The binder, a nanobody, covers a mostly helical surface on a thioesterase superfamily protein from Eubacteriales. Leucine and alanine side chains form a nonpolar patch there, bordered by lysines, glutamates and both ends of the chain.

Target: MISKTKLIVRYQETDQMGIVHHSVYPIWFECGRTDFIKKAGLSYSQMEKEGVKLPLRSLRCNYYHPSYFEDEIVIKTGISYLTPTRIVFSYEVYRKGFLKPIVTGETEHVWVNKDLKPVNMKKYRPELYNLISAIFNEEGCV

Starting binder: QVQLQESGGGLVQAGGSLRLSCAASGSSNTFYSAGWYRQAPGKQREFVAISVKGVRFYAGSVKGRFTISRDNAKNTVYLQMNSLEPEDTAVYYCNVKQDDDEYWGQGTQVTVSA

Predicted complex (target, then binder):
Amino acid sequence: MISKTKLIVRYQETDQMGIVHHSVYPIWFECGRTDFIKKAGLSYSQMEKEGVKLPLRSLRCNYYHPSYFEDEIVIKTGISYLTPTRIVFSYEVYRKGFLKPIVTGETEHVWVNKDLKPVNMKKYRPELYNLISAIFNEEGCV
Amino acid sequence: QVQLQESGGGLVQAGGSLRLSCAASGSSNTFYSAGWYRQAPGKQREFVAISVKGVRFYAGSVKGRFTISRDNAKNTVYLQMNSLEPEDTAVYYCNVKQDDDEYWGQGTQVTVSA
Repeated sequence: MISKTKLIVRYQETDQMGIVHHSVYPIWFECGRTDFIKKAGLSYSQMEKEGVKLPLRSLRCNYYHPSYFEDEIVIKTGISYLTPTRIVFSYEVYRKGFLKPIVTGETEHVWVNKDLKPVNMKKYRPELYNLISAIFNEEGCV
Repeated sequence: QVQLQESGGGLVQAGGSLRLSCAASGSSNTFYSAGWYRQAPGKQREFVAISVKGVRFYAGSVKGRFTISRDNAKNTVYLQMNSLEPEDTAVYYCNVKQDDDEYWGQGTQVTVSA
């Protein structure tokens, strides 16, 4: 599954060079990740009600081209890696009129309980893990 | 364009059962996901149940009492609700996702009397 999240660059997101500041793109990744989870039929709020949290372990951003105030942006988000202990999201940021992404990245998250302790999701919340596995892989929980 | 029509709501005494139906029209394809949500007066809409590729998941408050099912040949989604409690009183909405599009029904009222 790949989700598409659309936004328009805000004035606040640009810096003195007149381009989107590099620190903005991880925020856009979060918008894409949140939208991905909702389009899959869940939400962060529902996962937290199930006693599951996803703290970030690592973030990668690769910057190829700038974006500007009032640009139309599409963020393509998918799951690139899934295990009972980790989930990795991948991101491609597109500017309208460009065929290639202007920014790419990844976020790696750890499955944790309400006390922020790592868990094995197959043991801790098997039904939720099966649902997420079905979203990640077309052959999912076969 | 997909259109959803819920039915099967009504008034029931506590401990009773209802089966909600959600008929989809305007599509020949199976849905990626199908689910049920509910909204009580003065509250936010809340998740009840979802089915993604036949994998089912339930809100903790309804687990063991409610069952989601699908009939892909009829493009219909069901919610079997057992052991109903007054706290289950709400308007129930079905939701389906196909490609990048999300569709909602108009809702069906469920009222559980003490």

Numbering is sequential along each chain and follows no antibody scheme. Every structure and outcome here is computed, and none is measured in an assay. Each step is compared with the parent sequence, the best design up to that point.

At the start, the binder's CDR2 residues I50, V52, V55 and F57 surround target L131. Binder Y32 (CDR1) meets target M1, and binder K97 (CDR3) meets target K39. From the framework, F47 rests against target Q46 and K63 forms a salt bridge with target E127.

## Step 1: four swaps in CDR2

The I50Y/V52A/K53Y/F57H variant is predicted to be a far worse binder than the parent sequence. Three of the side chains around target L131 change at once, as does K53, which hydrogen-bonds to the backbone of target A134. The variant cannot be placed reliably, so no single swap can be blamed.

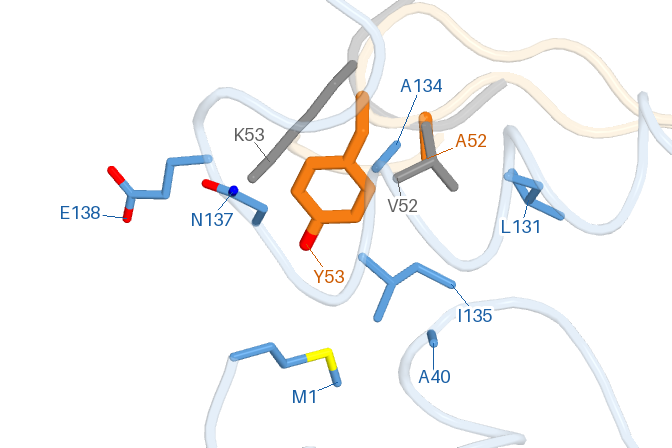
K53Y and V52A, laid onto the earlier pose near target L131, A134 and I135, with old side chains gray, new ones orange and target residues blue. Here and below, any dashes link polar atoms that lie close in one sampled model; the text follows the consensus of the predictions, so the two can differ.

## Step 2: CDR1 and CDR2 together

With Y32F/I50W/V55T/F57V present, the binder's hold is expected to loosen sharply. A bulky tryptophan replaces the isoleucine against target G41 and L131, while valine replaces the ring that reaches target L42 and L128. A mismatch in shape is plausible, but the pose is too uncertain to confirm it.

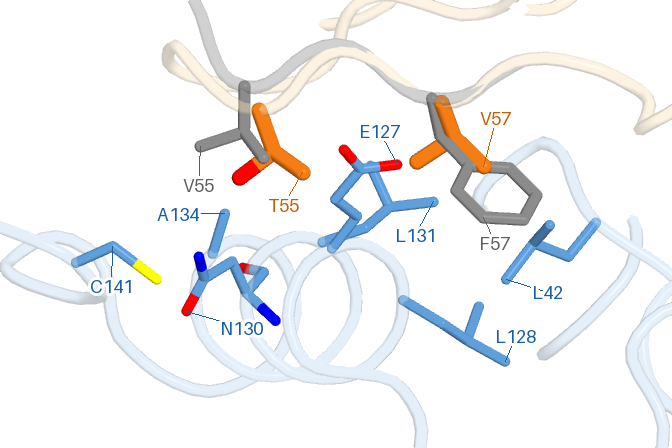
F57V and V55T, laid onto the earlier pose near target L42, L128 and L131.

## Step 3: position 52

With V52I, binding holds steady in the model. The longer CDR2 side chain keeps target L131 and also reaches I135. There seems to be room for the extra carbon, though it brings no clear gain here.

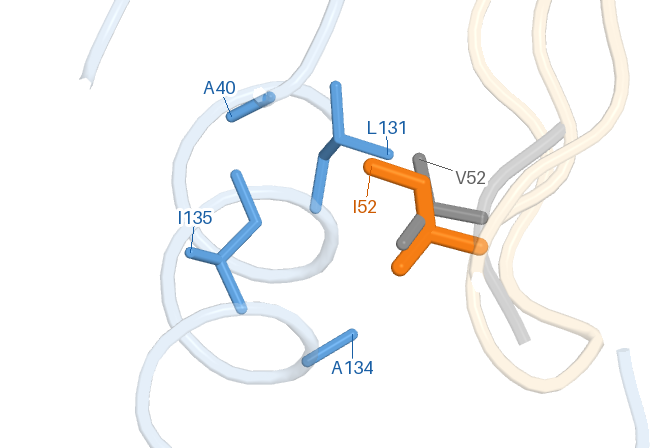
V52I beside target L131, A134 and I135.

## Step 4: position 99

Given D99G, the variant is expected to roughly equal the parent sequence in binding. Neither residue makes lasting contact with the target from this CDR3 position. Binder Y32 picks up target E138, with no evident benefit.

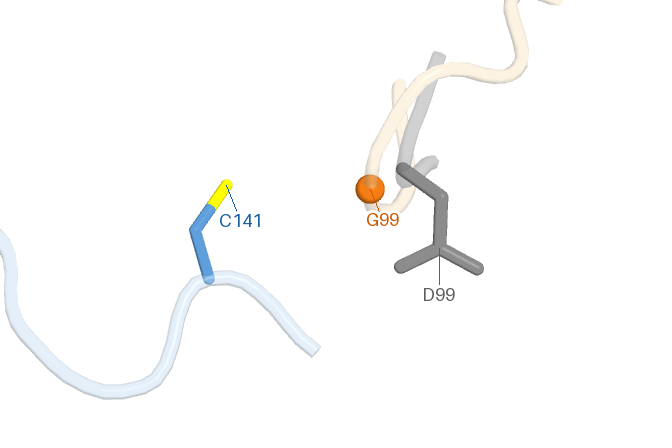
D99G, shown with target C141.

## Step 5: positions 32, 50, 55 and 57

Following Y32E/I50V/V55F/F57I, the binder is predicted to bind much less tightly. The swaps put a charge where the parent meets target M1 and redistribute bulk around target L131. No dependable pose emerges to show which change matters.

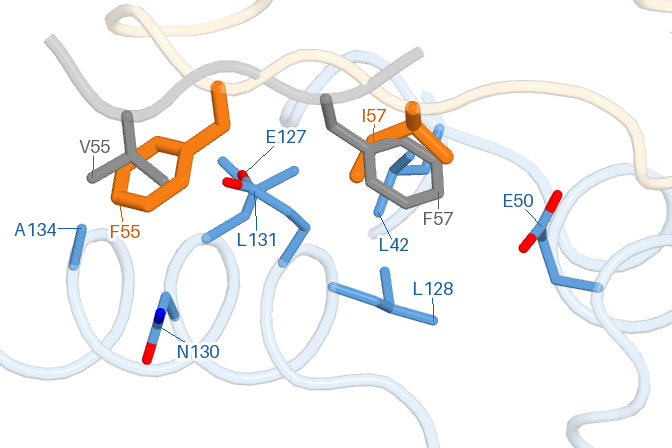
F57I and V55F with target L42, L128, L131 and A134.

## Step 6: positions 32, 55 and 58

Y32R/V55P/Y58A makes a far worse binder in the prediction. Binder Y58 only grazes target E50, whereas V55 lies against target N130, L131 and A134. Proline might distort CDR2, but with the placement unresolved, that remains a guess.

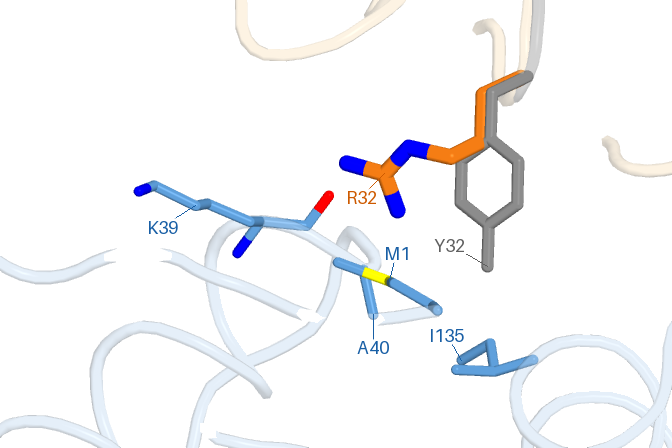
Y32R, laid onto the earlier pose near target M1, K39, A40 and I135.

## Step 7: position 32

With Y32P present, the modelled grip stays about the same. Proline trades target M1 for E138, and binder D100 gains a hydrogen bond to the backbone of target K4. An aromatic ring is apparently not essential at this CDR1 position.

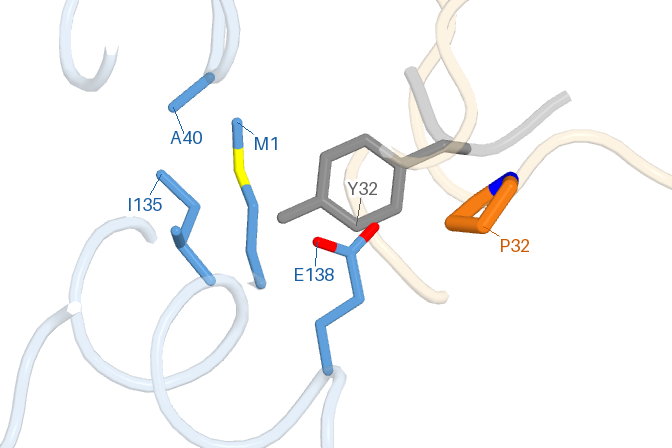
Y32P among target M1, A40, I135 and E138.

## Step 8: rings in CDR2

With I50Y/K53H/V55Y, computed binding drops steeply. Two tyrosines replace compact aliphatic side chains on target L131, and histidine replaces the lysine bonded to target A134. Crowding is a reasonable inference, although the model offers no trustworthy arrangement to inspect.

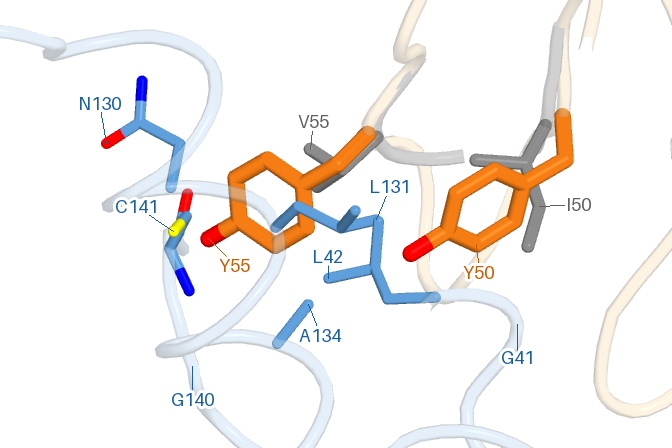
V55Y and I50Y, laid onto the earlier pose near target G41, L131 and A134.

## Step 9: positions 32, 53, 55 and 57

Given Y32F/K53G/V55A/F57L, the variant is expected to match the parent sequence in binding. Binder F32 reaches beyond target M1 to A40, I135 and E138, and binder V52 adds target A134 and I135. Meanwhile G53 loses the hydrogen bond to target A134, and the smaller A55 and L57 cover less surface while keeping L131. Gains and losses may cancel.

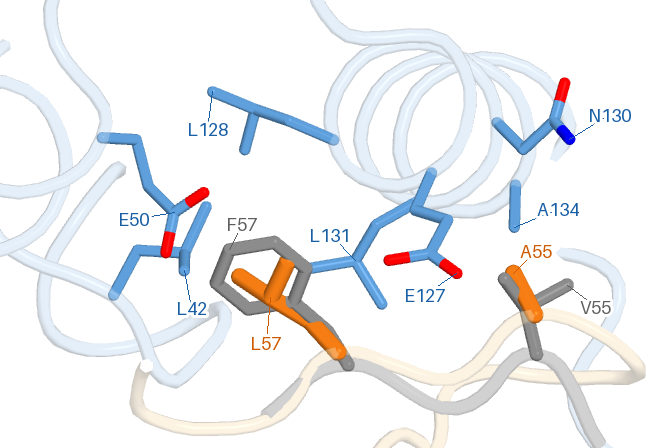
F57L and V55A over target E127, L128, N130 and L131.

## Step 10: position 55

Following V55K, the binder is predicted to bind less tightly. Lysine still meets target N130, L131 and A134, but binder F57 loses L131. A long, charged side chain probably fits this largely nonpolar spot poorly and unsettles its neighbor.

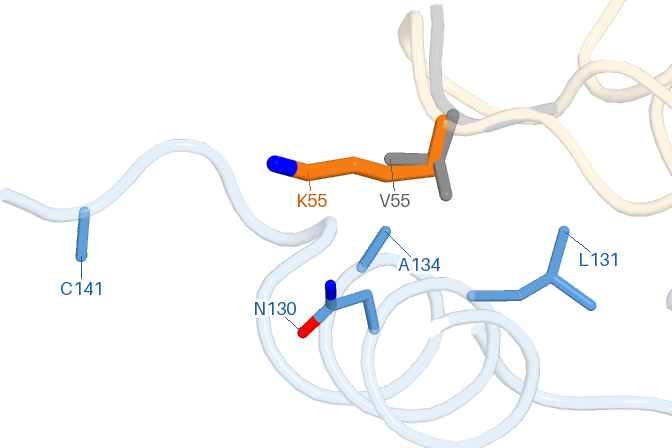
V55K against target N130, L131 and A134.

## Step 11: positions 53, 59 and 97

The K53L/A59H/K97Q variant is computed to be a much worse binder than the parent sequence. Leucine has no side-chain donor for target A134, histidine adds bulk near target Q46 and E50, and glutamine replaces the lysine against target K39. Without a reliable pose, the cause stays open.

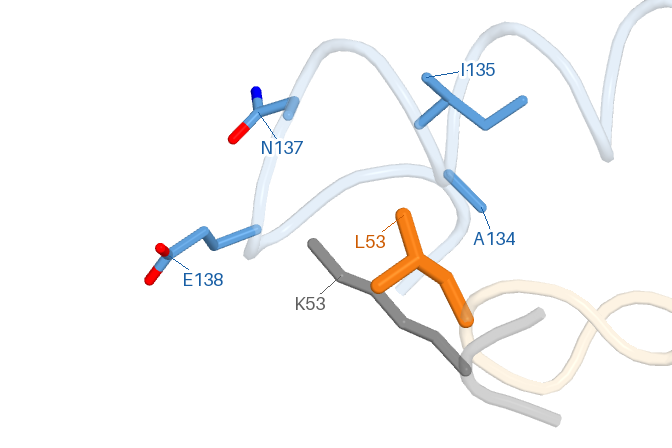
K53L, laid onto the earlier pose near target A134, I135 and N137.

## Step 12: position 97

With K97H present, the binder's hold is predicted to tighten. Histidine keeps the contact with target K39 and adds a hydrogen bond to the backbone of target K38. Being mostly neutral, it may also relieve repulsion from those lysines. Elsewhere, binder Y32 gains target A40, and binder D100 meets target K4 and bonds to its backbone. This variant becomes the parent sequence.

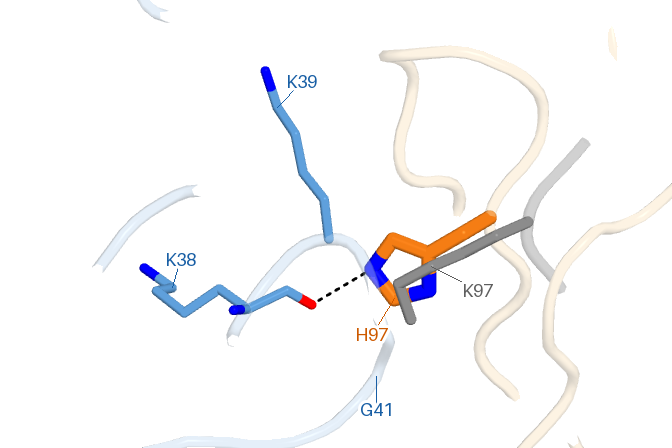
K97H beside target K38, K39 and G41.

## Step 13: positions 32, 33 and 57

With Y32K/S33H/F57M, modelled binding drops. Binder H33 forms hydrogen bonds with target E138 and the backbone of A40, but K32 gives up target M1 and A40, and M57 loses target E50. The new bonds may not repay the lost packing, though the swaps cannot be judged separately.

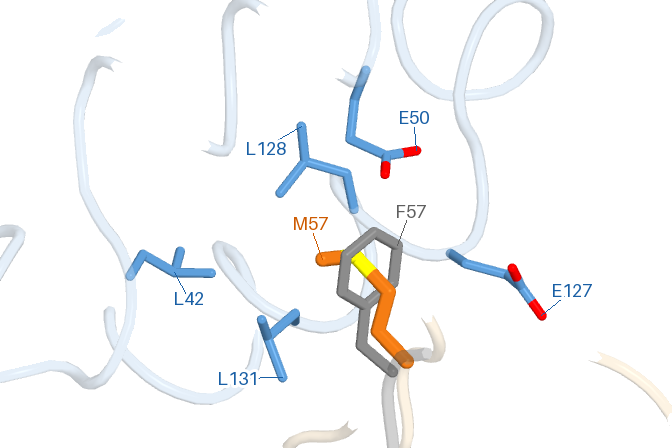
F57M with target E50, E127, L128 and L131.

## Step 14: positions 32, 55 and 57

Given Y32F/V55A/F57L, the variant is expected to surpass the parent sequence in binding, and it is carried forward. Binder F32 keeps target M1 and A40 and adds I135 and E138, suggesting that the ring settles better without its hydroxyl. A55 and L57 touch less of the target but retain L131. Binder S33 now bonds to the backbone of target A40, and V52 gains target A134.

The same swaps appear in step 9 without a gain. Here K53 is retained and H97 is present, and either could explain the difference.

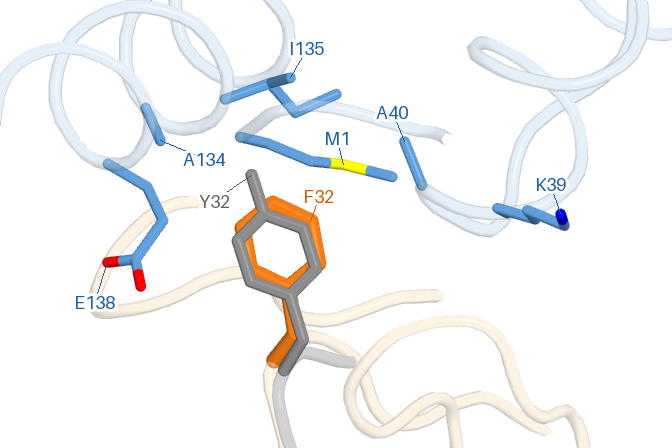
Y32F among target M1, A40, I135 and E138.

## Step 15: position 30

Following T30R, the binder is predicted to bind about as tightly as the parent sequence. This CDR1 position makes no persistent contact as threonine or arginine, so the new charge has no evident partner.

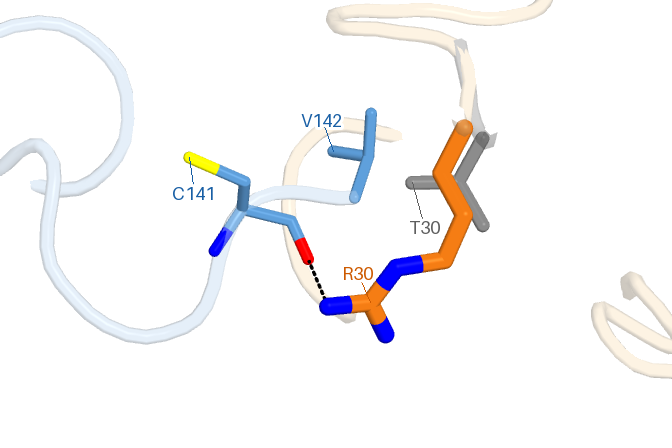
T30R, shown with target C141 and V142.

## Step 16: swaps in all three CDRs

The T30R/V52I/R56T/D99G variant is predicted to be a better binder and becomes the parent sequence. Binder I52 adds target I135 to L131 and A134. R30 stays clear of the target, G99 brushes target K39, and T56 skims target E127 and L131 as the arginine does. T30R, V52I and D99G each change little alone, the latter two on an earlier parent, and R56T is never isolated. The contacts do not settle where the gain comes from.

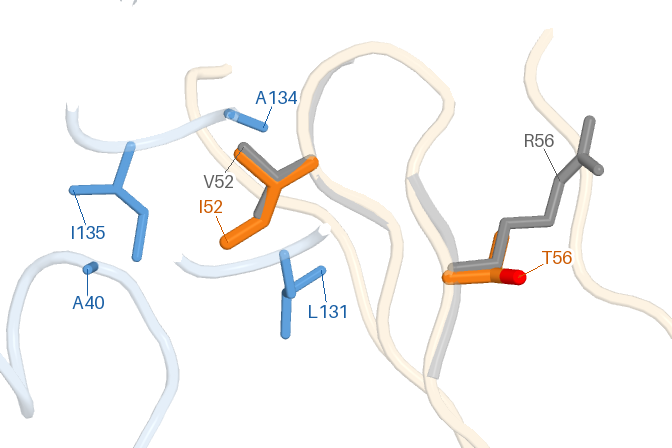
V52I and R56T with target A40, L131, A134 and I135.

## What the target wants

The best design comes from step 16. It has a confidently modelled interface and is predicted to bind far better than the starting binder.

Final binder: QVQLQESGGGLVQAGGSLRLSCAASGSSNRFFSAGWYRQAPGKQREFVAISIKGATLYAGSVKGRFTISRDNAKNTVYLQMNSLEPEDTAVYYCNVHQGDDEYWGQGTQVTVSA

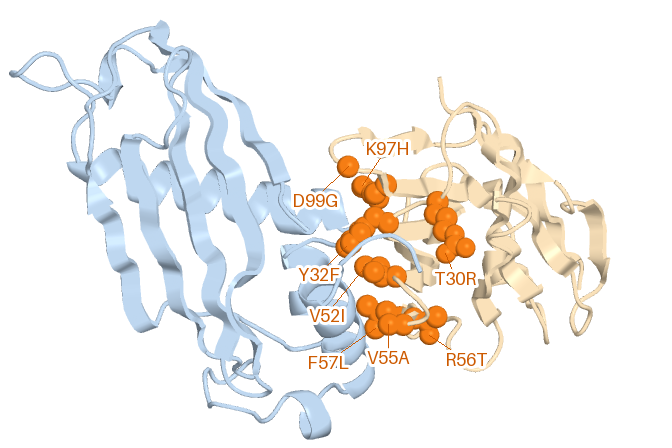
The final complex, with the target pale blue, the binder pale orange and side chains that differ from the start as orange spheres.

The predictions favor aliphatic side chains around target L131: binder I50, I52, A55 and L57. In CDR1 they favor F32 against target M1, A40, I135 and E138, with S33 bonding to the backbone of A40. Histidine at binder position 97, beside target K39 and G41, is the only swap that improves predicted binding alone.

Polar contacts line the rim. In the final model, binder K53 bonds to the backbone of target N137, while binder K63 and D100 form salt bridges with target E127 and K39, respectively. Framework F47 stays against target Q46.

The predictions disfavor lysine at binder position 55. They also suggest caution about replacing I50, putting a ring at 55 or placing a charge at 32. Every such variant fares worse, but each carries other swaps, so those warnings are less certain.